# Tuning a minibinder against a GntR family regulator

The target, a GntR family transcriptional regulator or a domain of one: MDIILLNTADQPIYQQIKMQIATQILSGALQQGKKLPSIRGLAKELKISVITTKRAYEDLENEGFIDTVPGKGSFVSARDQSQFKKQRIKEIQAKLTEIIEESKQYDMTLEQMIHLVKKVYTREN

The starting minibinder, 86 residues long: SAAEEERELRRKVRELLRLRAMAPILQAMYKEAERRRRALGGSDGPEARRIDRELRILRRKLSPIFARMQELDQEIMEIEERLEAQ

Predicted starting complex, target first:
């Protein structure tokens, strides 16, 4: 499980953790039934407070991404997350619309935009 | 002392939780303003300028809150580590 925390004015740390874990669950990088690190273990690894890590796990559980079994830990939920994925795709579409509207102000053609999208999409990280 | 450290931890956690309660409210206001701005398309009229000003004001409020939450998180983590080492 890979988490990269950014110094950001846009999102608290617990929201970054929640979103990155949720994204890995939706992509399948964290498979159904996978055990997550303990709250204390993850807090130590990320060098953040236990209370902040706990909040991220609480949000993930409330949103249906993980289930916590007392005494055993937190696990990727078997529940269907298709509704959450649809909402995230809709938000991505809204951002793309804003980008496209801006690109038209600079007279970018559809072909130029497709080329840019292909370049960005295929960039290896 | 450990008692002093635990009192300091409680104070910082209380402040962090207060900011956690406040931040989502401001974030929701920011998201709604973004939605209203998007609904105007590319127009640049008085309403668009008013919404753009609202977005700047909200960001100016949110940025210090996020910075303080991050600072508190680090301070809390450091106290937690000291208490565990005792």
């Amino acid at each position: 499980m890979d988490i990269i925390l950014l110094n950001t004015a846009d999102q608290p740390i617990y929201q970054q953790i929640k979103m990155q874990i949720a994204t890995q669950i939706l992509s399948g990088a964290l498979q159904q039934g996978k055990k997550l690190p303990s709250i204390r273990g993850l807090a130590k690894e990320l060098k953040i407070s236990v209370i902040t890590t706990k909040r991220a796990y609480e949000d993930l559980e409330n949103e249906g991404f993980i289930d916590t079994v007392p005494g055993k830990g937190s696990f990727v939920s078997a529940r269907d997350q298709s509704q959450f994925k649809k909402q995230r795709i809709k938000e991505i579409q809204a951002k793309l619309t804003e980008i496209i509207e801006e690109s038209k102000q600079y007279d970018m053609t559809l072909e130029q935009m497709i080329h840019l999208v292909k370049k960005v999409y295929t960039r290896e990280n | 002392s450990a008692a002093e450290e635990e009192r300091e931890l409680r104070r910082k956690v209380r402040e962090l939780l207060r900011l956690r309660a406040m931040a989502p409210i401001l974030q929701a206001m920011y998201k709604e303003a973004e939605r209203r701005r998007r609904a105007l398309g590319g127009s640049d009229g008085p309403e668009a300028r008013r919404i753009d000003r609202e977005l700047r004001i909200l960001r100016r409020k949110l940025s210090p809150i996020f910075a303080r939450m991050q600072e508190l998180d680090q301070e809390i983590m450091e106290i937690e580590e000291r208490l565990e080492a005792q």

The binder laid two helices across a site built mainly from two stretches of the target. One ran from a loop at N7–P12 into a helix carrying I13, Y14 and Q15. The other ran from R40 to R55, with a loop at K47–S49 leading into a helix that began with V50, I51 and T52. Together they offered nonpolar surfaces, hydrogen-bonding groups and several positive charges.

All structures and effects on binding described here were predicted by computer, not measured in a laboratory. Each trial mutated the template, meaning the best design up to that point.

## 1. Q70R and E84D

On the binder's second helix, Q70 only brushed target N7, T8 and I13, and E84 had no regular partner. With Q70R and E84D, predicted binding came out stronger than for the starting design.

R70 rested against target N7 and I13, while D84 formed a salt bridge with target R40. Either new interaction could explain the gain, and both mutations entered the template.

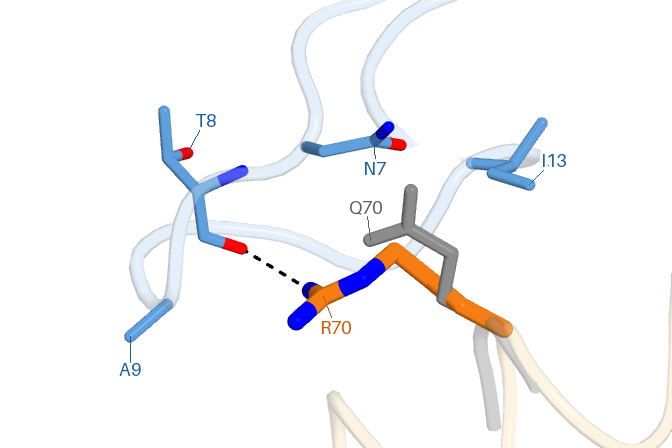
Q70R beside target N7, T8, A9 and I13, with the old side chain in gray, the new one in orange and target residues in blue. Only one of the repeated predictions is pictured each time, with dashes for its possible hydrogen bonds; some don't hold up in repeat predictions, and the text doesn't count them.

## 2. M69Q

Binder M69, also on the second helix, sat against target P12. In the M69Q variant, modelled recognition of the target was far poorer than in the template.

No reliable bound arrangement emerged. Glutamine is close to methionine in length but ends in a polar amide, probably a poor match for proline's nonpolar ring. M69 stayed.

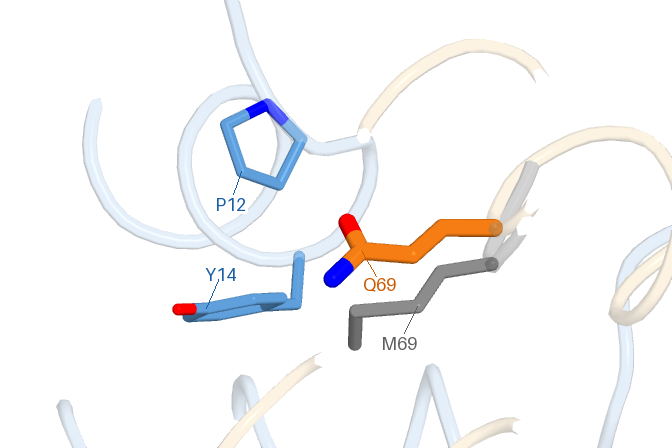
M69Q with target P12 and Y14.

## 3. L17R and R38K

On the binder's first helix, L17 grazed target I51, and R38 made a salt bridge with target E98, outside the two main stretches. Once L17R and R38K were introduced, the binder was predicted to hold the target more loosely.

R17 still grazed I51 and K38 kept the bridge, so the contacts did not explain the loss. Neither mutation was kept.

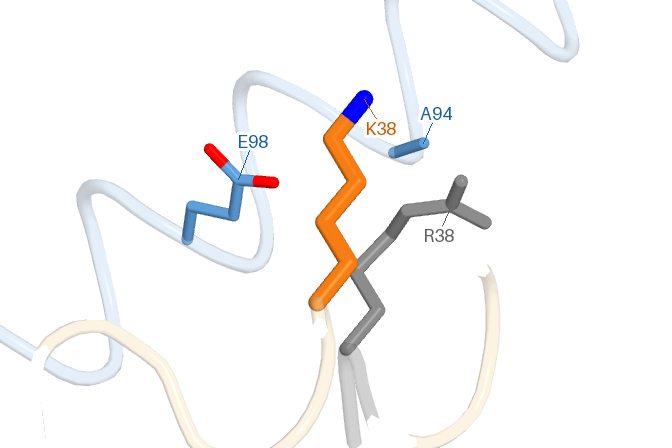
R38K with target A94 and E98.

## 4. F66L, M69I and Q74R

Along the second helix, binder F66 covered target D10, Q11 and P12, M69 shared P12, and Q74 lightly touched target K47. The prediction for F66L, M69I and Q74R was sharply weakened affinity.

The variant could not be placed with confidence and was dropped. Reshaping both side chains around target P12 may have spoiled the fit, though no single mutation could be blamed.

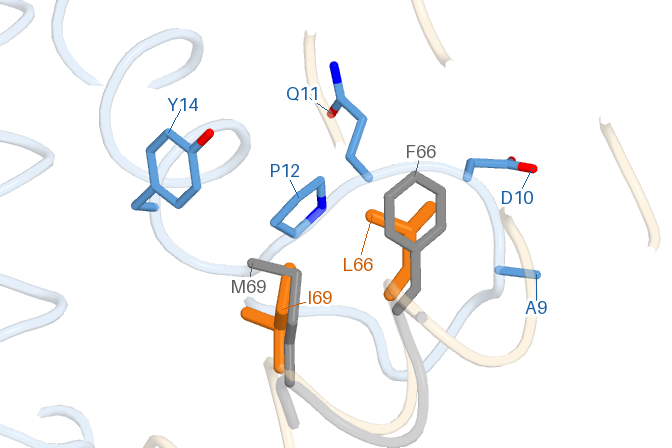
F66L and M69I, overlaid on the template's pose, with target A9, D10, Q11, P12 and Y14.

## 5. Q27A, S63A and D73S

Binder Q27 hydrogen-bonded to target Q15, and S63 had no lasting contact. Binder D73, on the second helix, nestled against target I13, I48 and S49, hydrogen-bonding to S49, its backbone and T52. For Q27A, S63A and D73S together, computed binding was much lower.

The binder's position became uncertain. Lost hydrogen bonds were a plausible cause, but this trial could not say which mattered. The template stood.

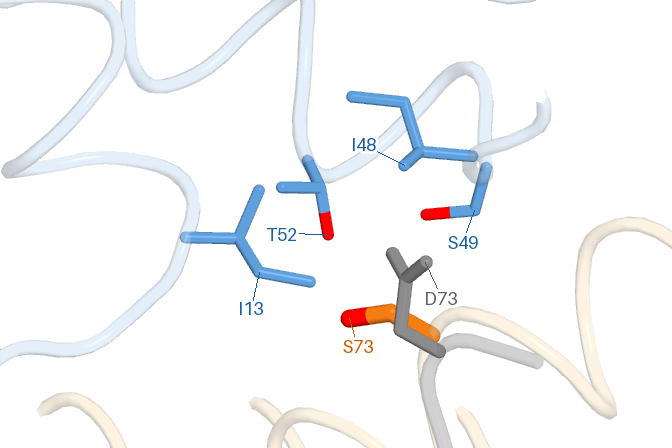
D73S from the triple variant, overlaid on the template's pose, with target I13, I48, S49 and T52.

## 6. D73S

Here the only residue changed was binder D73, the partner of target S49 and T52. D73S appeared highly detrimental to predicted binding.

Again there was no dependable pose, so this mutation alone was enough to produce a loss like the previous one. Serine is shorter and uncharged, and probably could not reproduce the carboxylate's hydrogen bonds. D73 stayed.

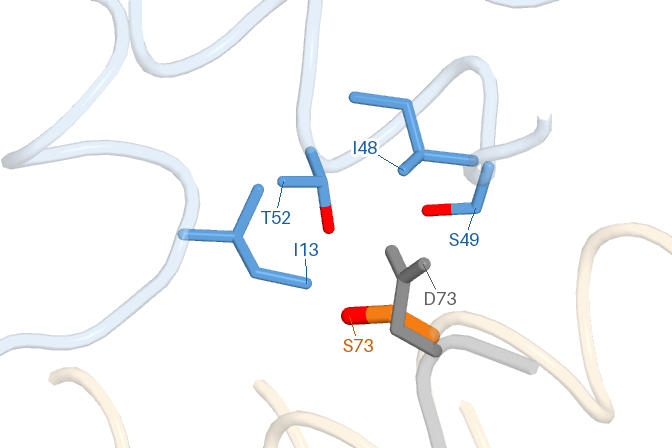
D73S alone, overlaid on the template's pose, with target I13, I48, S49 and T52.

## 7. L17V, R20A and M69A

Binder R20, on the first helix, lay against target Y14 and R55 and hydrogen-bonded to T52. Binder L17 skimmed target I51, and M69 met target P12. With L17V, R20A and M69A, modelled binding came out far weaker than for the template.

The variant had no convincing placement and was discarded. Two alanines likely removed too much packing surface, although the three mutations' effects could not be separated.

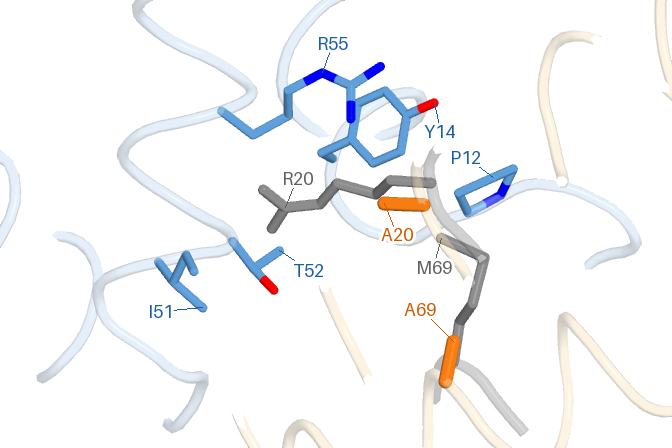
R20A and M69A with target P12, Y14, I51, T52 and R55.

## 8. R20M

While bonding to target T52, binder R20 also held its positive charge close to that of target R55. In the R20M variant, predicted recognition was greatly improved over the template.

M20 packed against target Y14, T52 and R55, and its backbone hydrogen-bonded to R55. Binder L17 also settled onto target I51, and M69 reached target Y14. Methionine probably relieved the charge repulsion while preserving a long side chain for packing. This became the template.

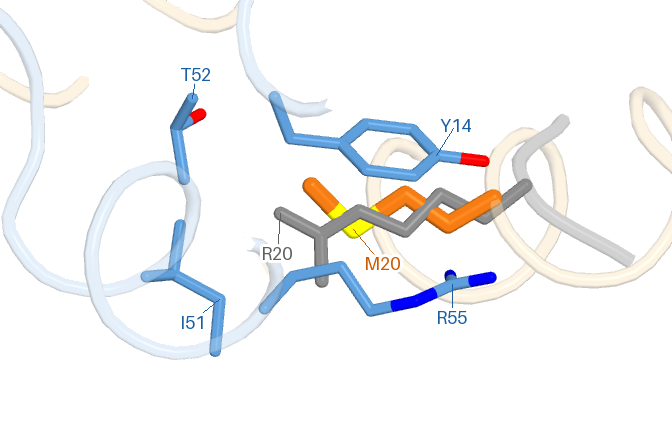
R20M with target Y14, I51, T52 and R55.

## 9. D73N and E80M

Binder D73 retained its bonds to target S49 and T52, while E80 made only glancing contact with target S49 and V50. Once D73N and E80M were in place, the binder was expected to bind far more loosely.

No trustworthy complex resulted, and the pair was rejected. Asparagine has aspartate's size without its charge, hinting that this site favored a carboxylate, but E80M may have contributed.

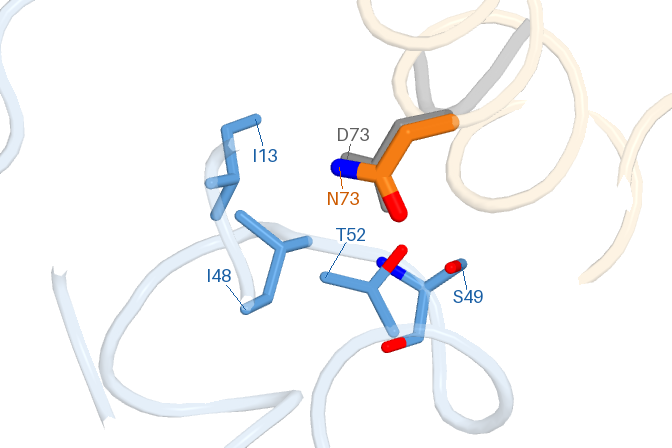
D73N, overlaid on the template's pose, with target I13, I48, S49 and T52.

## 10. P24D, F66Y and M77Y

Binder P24, on the first helix, scarcely reached target Y14 and R55. On the second, F66 covered target D10–P12 and M77 leaned on target K47 and I48. The prediction for P24D, F66Y and M77Y was improved affinity.

D24 formed a salt bridge with target R55, Y66 extended its coverage to target A9, and Y77 kept methionine's partners. Binder E81 gained a salt bridge with target K44, while M20 lost its T52 contact and backbone bond to R55. Better charge pairing may have helped, but no mutation was isolated. All three joined the template.

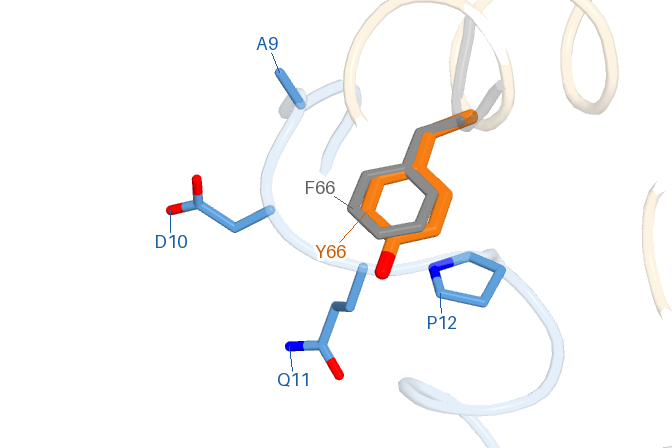
F66Y with target A9, D10, Q11 and P12.

## 11. V13M, M69W and E80Y

Binder V13 brushed target I51, and M69 rested on target P12 and Y14. Binder E80 now lay against target S49 and V50, bonding to the V50 backbone. For V13M, M69W and E80Y, computed binding was much lower.

M13 packed against target I51 and W69 added a hydrogen bond to target T52, but Y80 had no stable contact. Despite other gains, binder M20 lost its packing with target Y14, as did D73 with target I13 and S49. Tryptophan's bulk may have disturbed the core, or losing E80's bond may have hurt. The template was unchanged.

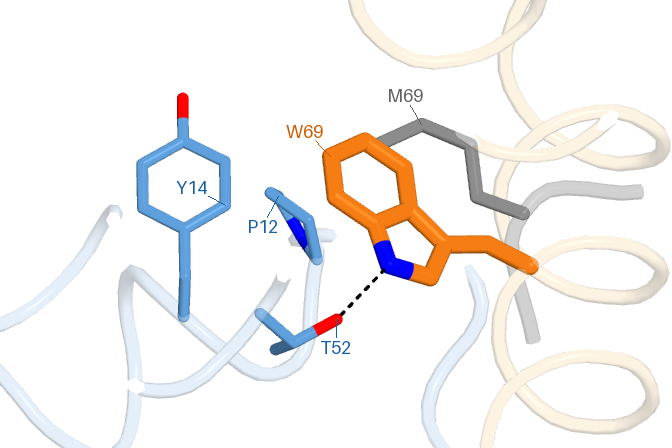
M69W with target P12, Y14 and T52.

## 12. Y77L

Binder Y77 lay across target K47 and I48. Y77L appeared detrimental to modelled binding.

Leucine touched the same pair, and binder Q74 gained a bond to the target K47 backbone. However, binder D73 lost contact with target I13, and E81 lost its bridge to target K44. A smaller, branched side chain perhaps seated the helix less well. Y77 stayed.

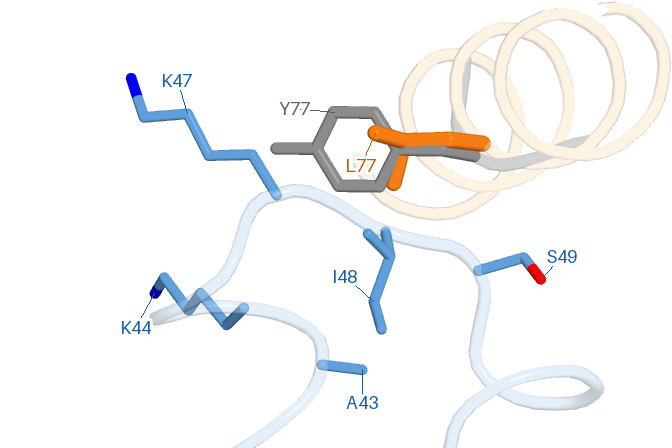
Y77L with target A43, K44, K47, I48 and S49.

## 13. D73L

Binder D73 touched the nonpolar target residues I13 and I48 as well as bonding to S49 and T52. With D73L, predicted binding came out far weaker than for the template.

The variant had no well-defined pose and was set aside. Leucine resembles aspartate in shape, but its side chain cannot hydrogen-bond, suggesting that polar interactions were what counted here.

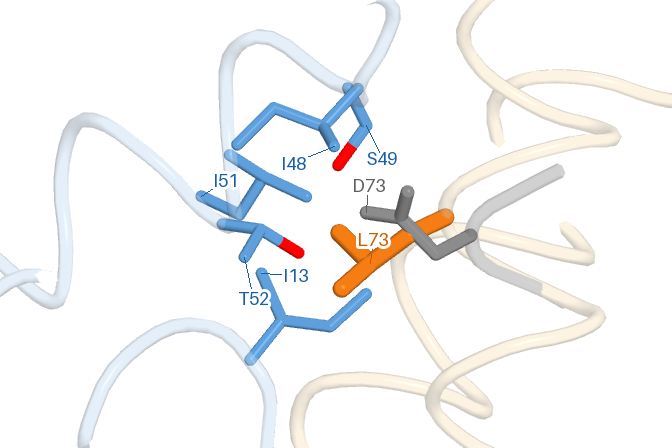
D73L, overlaid on the template's pose, with target I13, I48, S49, I51 and T52.

## 14. Y77F

This mutation removed the hydroxyl from binder Y77, which rested on target K47 and I48. In the Y77F variant, computed recognition was about equal to the template's.

F77 kept both contacts, and binder R38 regained packing with target E98. Together with the leucine result, this suggested that the aromatic ring mattered more than the hydroxyl. The template kept tyrosine.

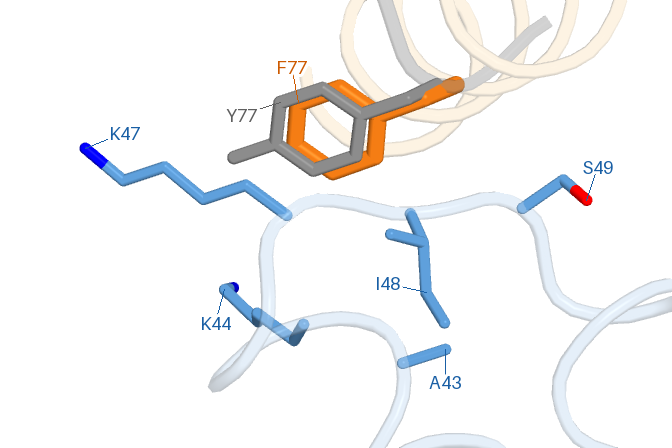
Y77F with target A43, K44, K47, I48 and S49.

## 15. Q27A

Binder Q27 reached from the first helix to hydrogen-bond with target Q15. Once Q27A was made, the binder was predicted to bind much as before.

A27 had no persistent contact. The lost bond was apparently worth little, perhaps because water could replace it. With nothing gained, Q27 remained.

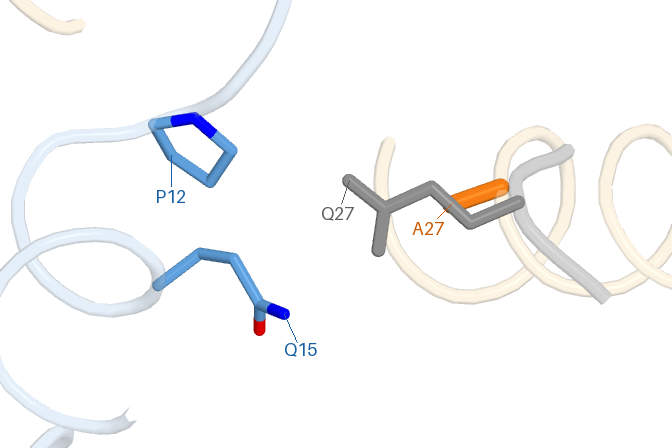
Q27A with target P12 and Q15.

## 16. V13I, M20E and E80F

Binder V13 grazed target I51, M20 lay against target Y14 and R55, and E80 contacted target S49 and bonded to the V50 backbone. The prediction for V13I, M20E and E80F was weakened affinity.

E20 kept Y14 and formed a salt bridge with R55. Binder I13 and L16 packed against target I51 as L17 left it, and F80 touched only V50, without the hydrogen bond. That missing bond, or the cost of partly burying a charge at binder position 20, may have outweighed the gains. None was kept.

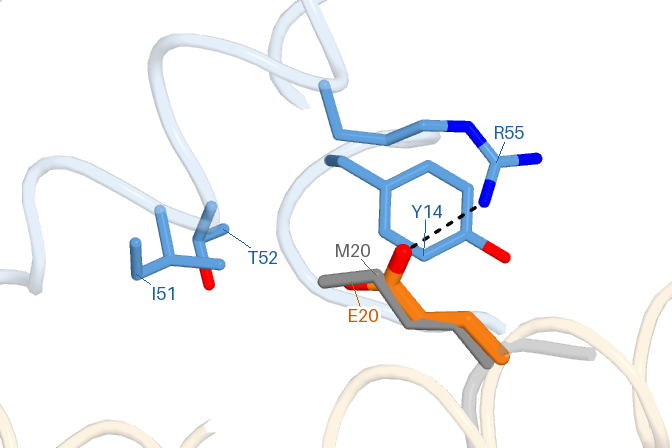
M20E with target Y14, I51, T52 and R55.

## What this target wants from a binder

The best design came from trial 10 and carried R20M, P24D, F66Y, Q70R, M77Y and E84D. It was predicted to bind far better than the start, with a confidently modelled interface.

Its sequence: SAAEEERELRRKVRELLRLMAMADILQAMYKEAERRRRALGGSDGPEARRIDRELRILRRKLSPIYARMRELDQEIYEIEERLDAQ

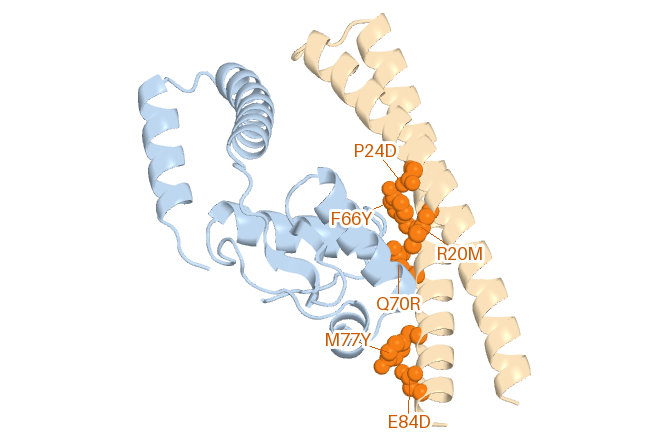
The final complex, with the target in pale blue, the binder in pale orange and side chains that differ from the start as orange spheres.

The predictions favored aspartate at binder position 73, hydrogen-bonded to target S49 and T52. Around it they favored flexible, nonpolar methionines at 69, against target P12 and Y14, and at 20, against target Y14 and R55. Position 77 did best with an aromatic ring over target K47 and I48.

Other preferences rested on combined mutations and were less certain: an aromatic at binder 66 over target A9–P12, arginine at 70 beside target N7 and I13, and glutamate at 80 at the target V50 backbone. The best model also paired binder D24, E81 and D84 with target R55, K44 and R40, respectively. Binder Q27's hydrogen bond looked dispensable.

The predictions argued against replacing binder D73 or M69, putting leucine at 77, or keeping arginine at 20 beside target R55. They also warned against adding contacts at the expense of existing packing and hydrogen bonds.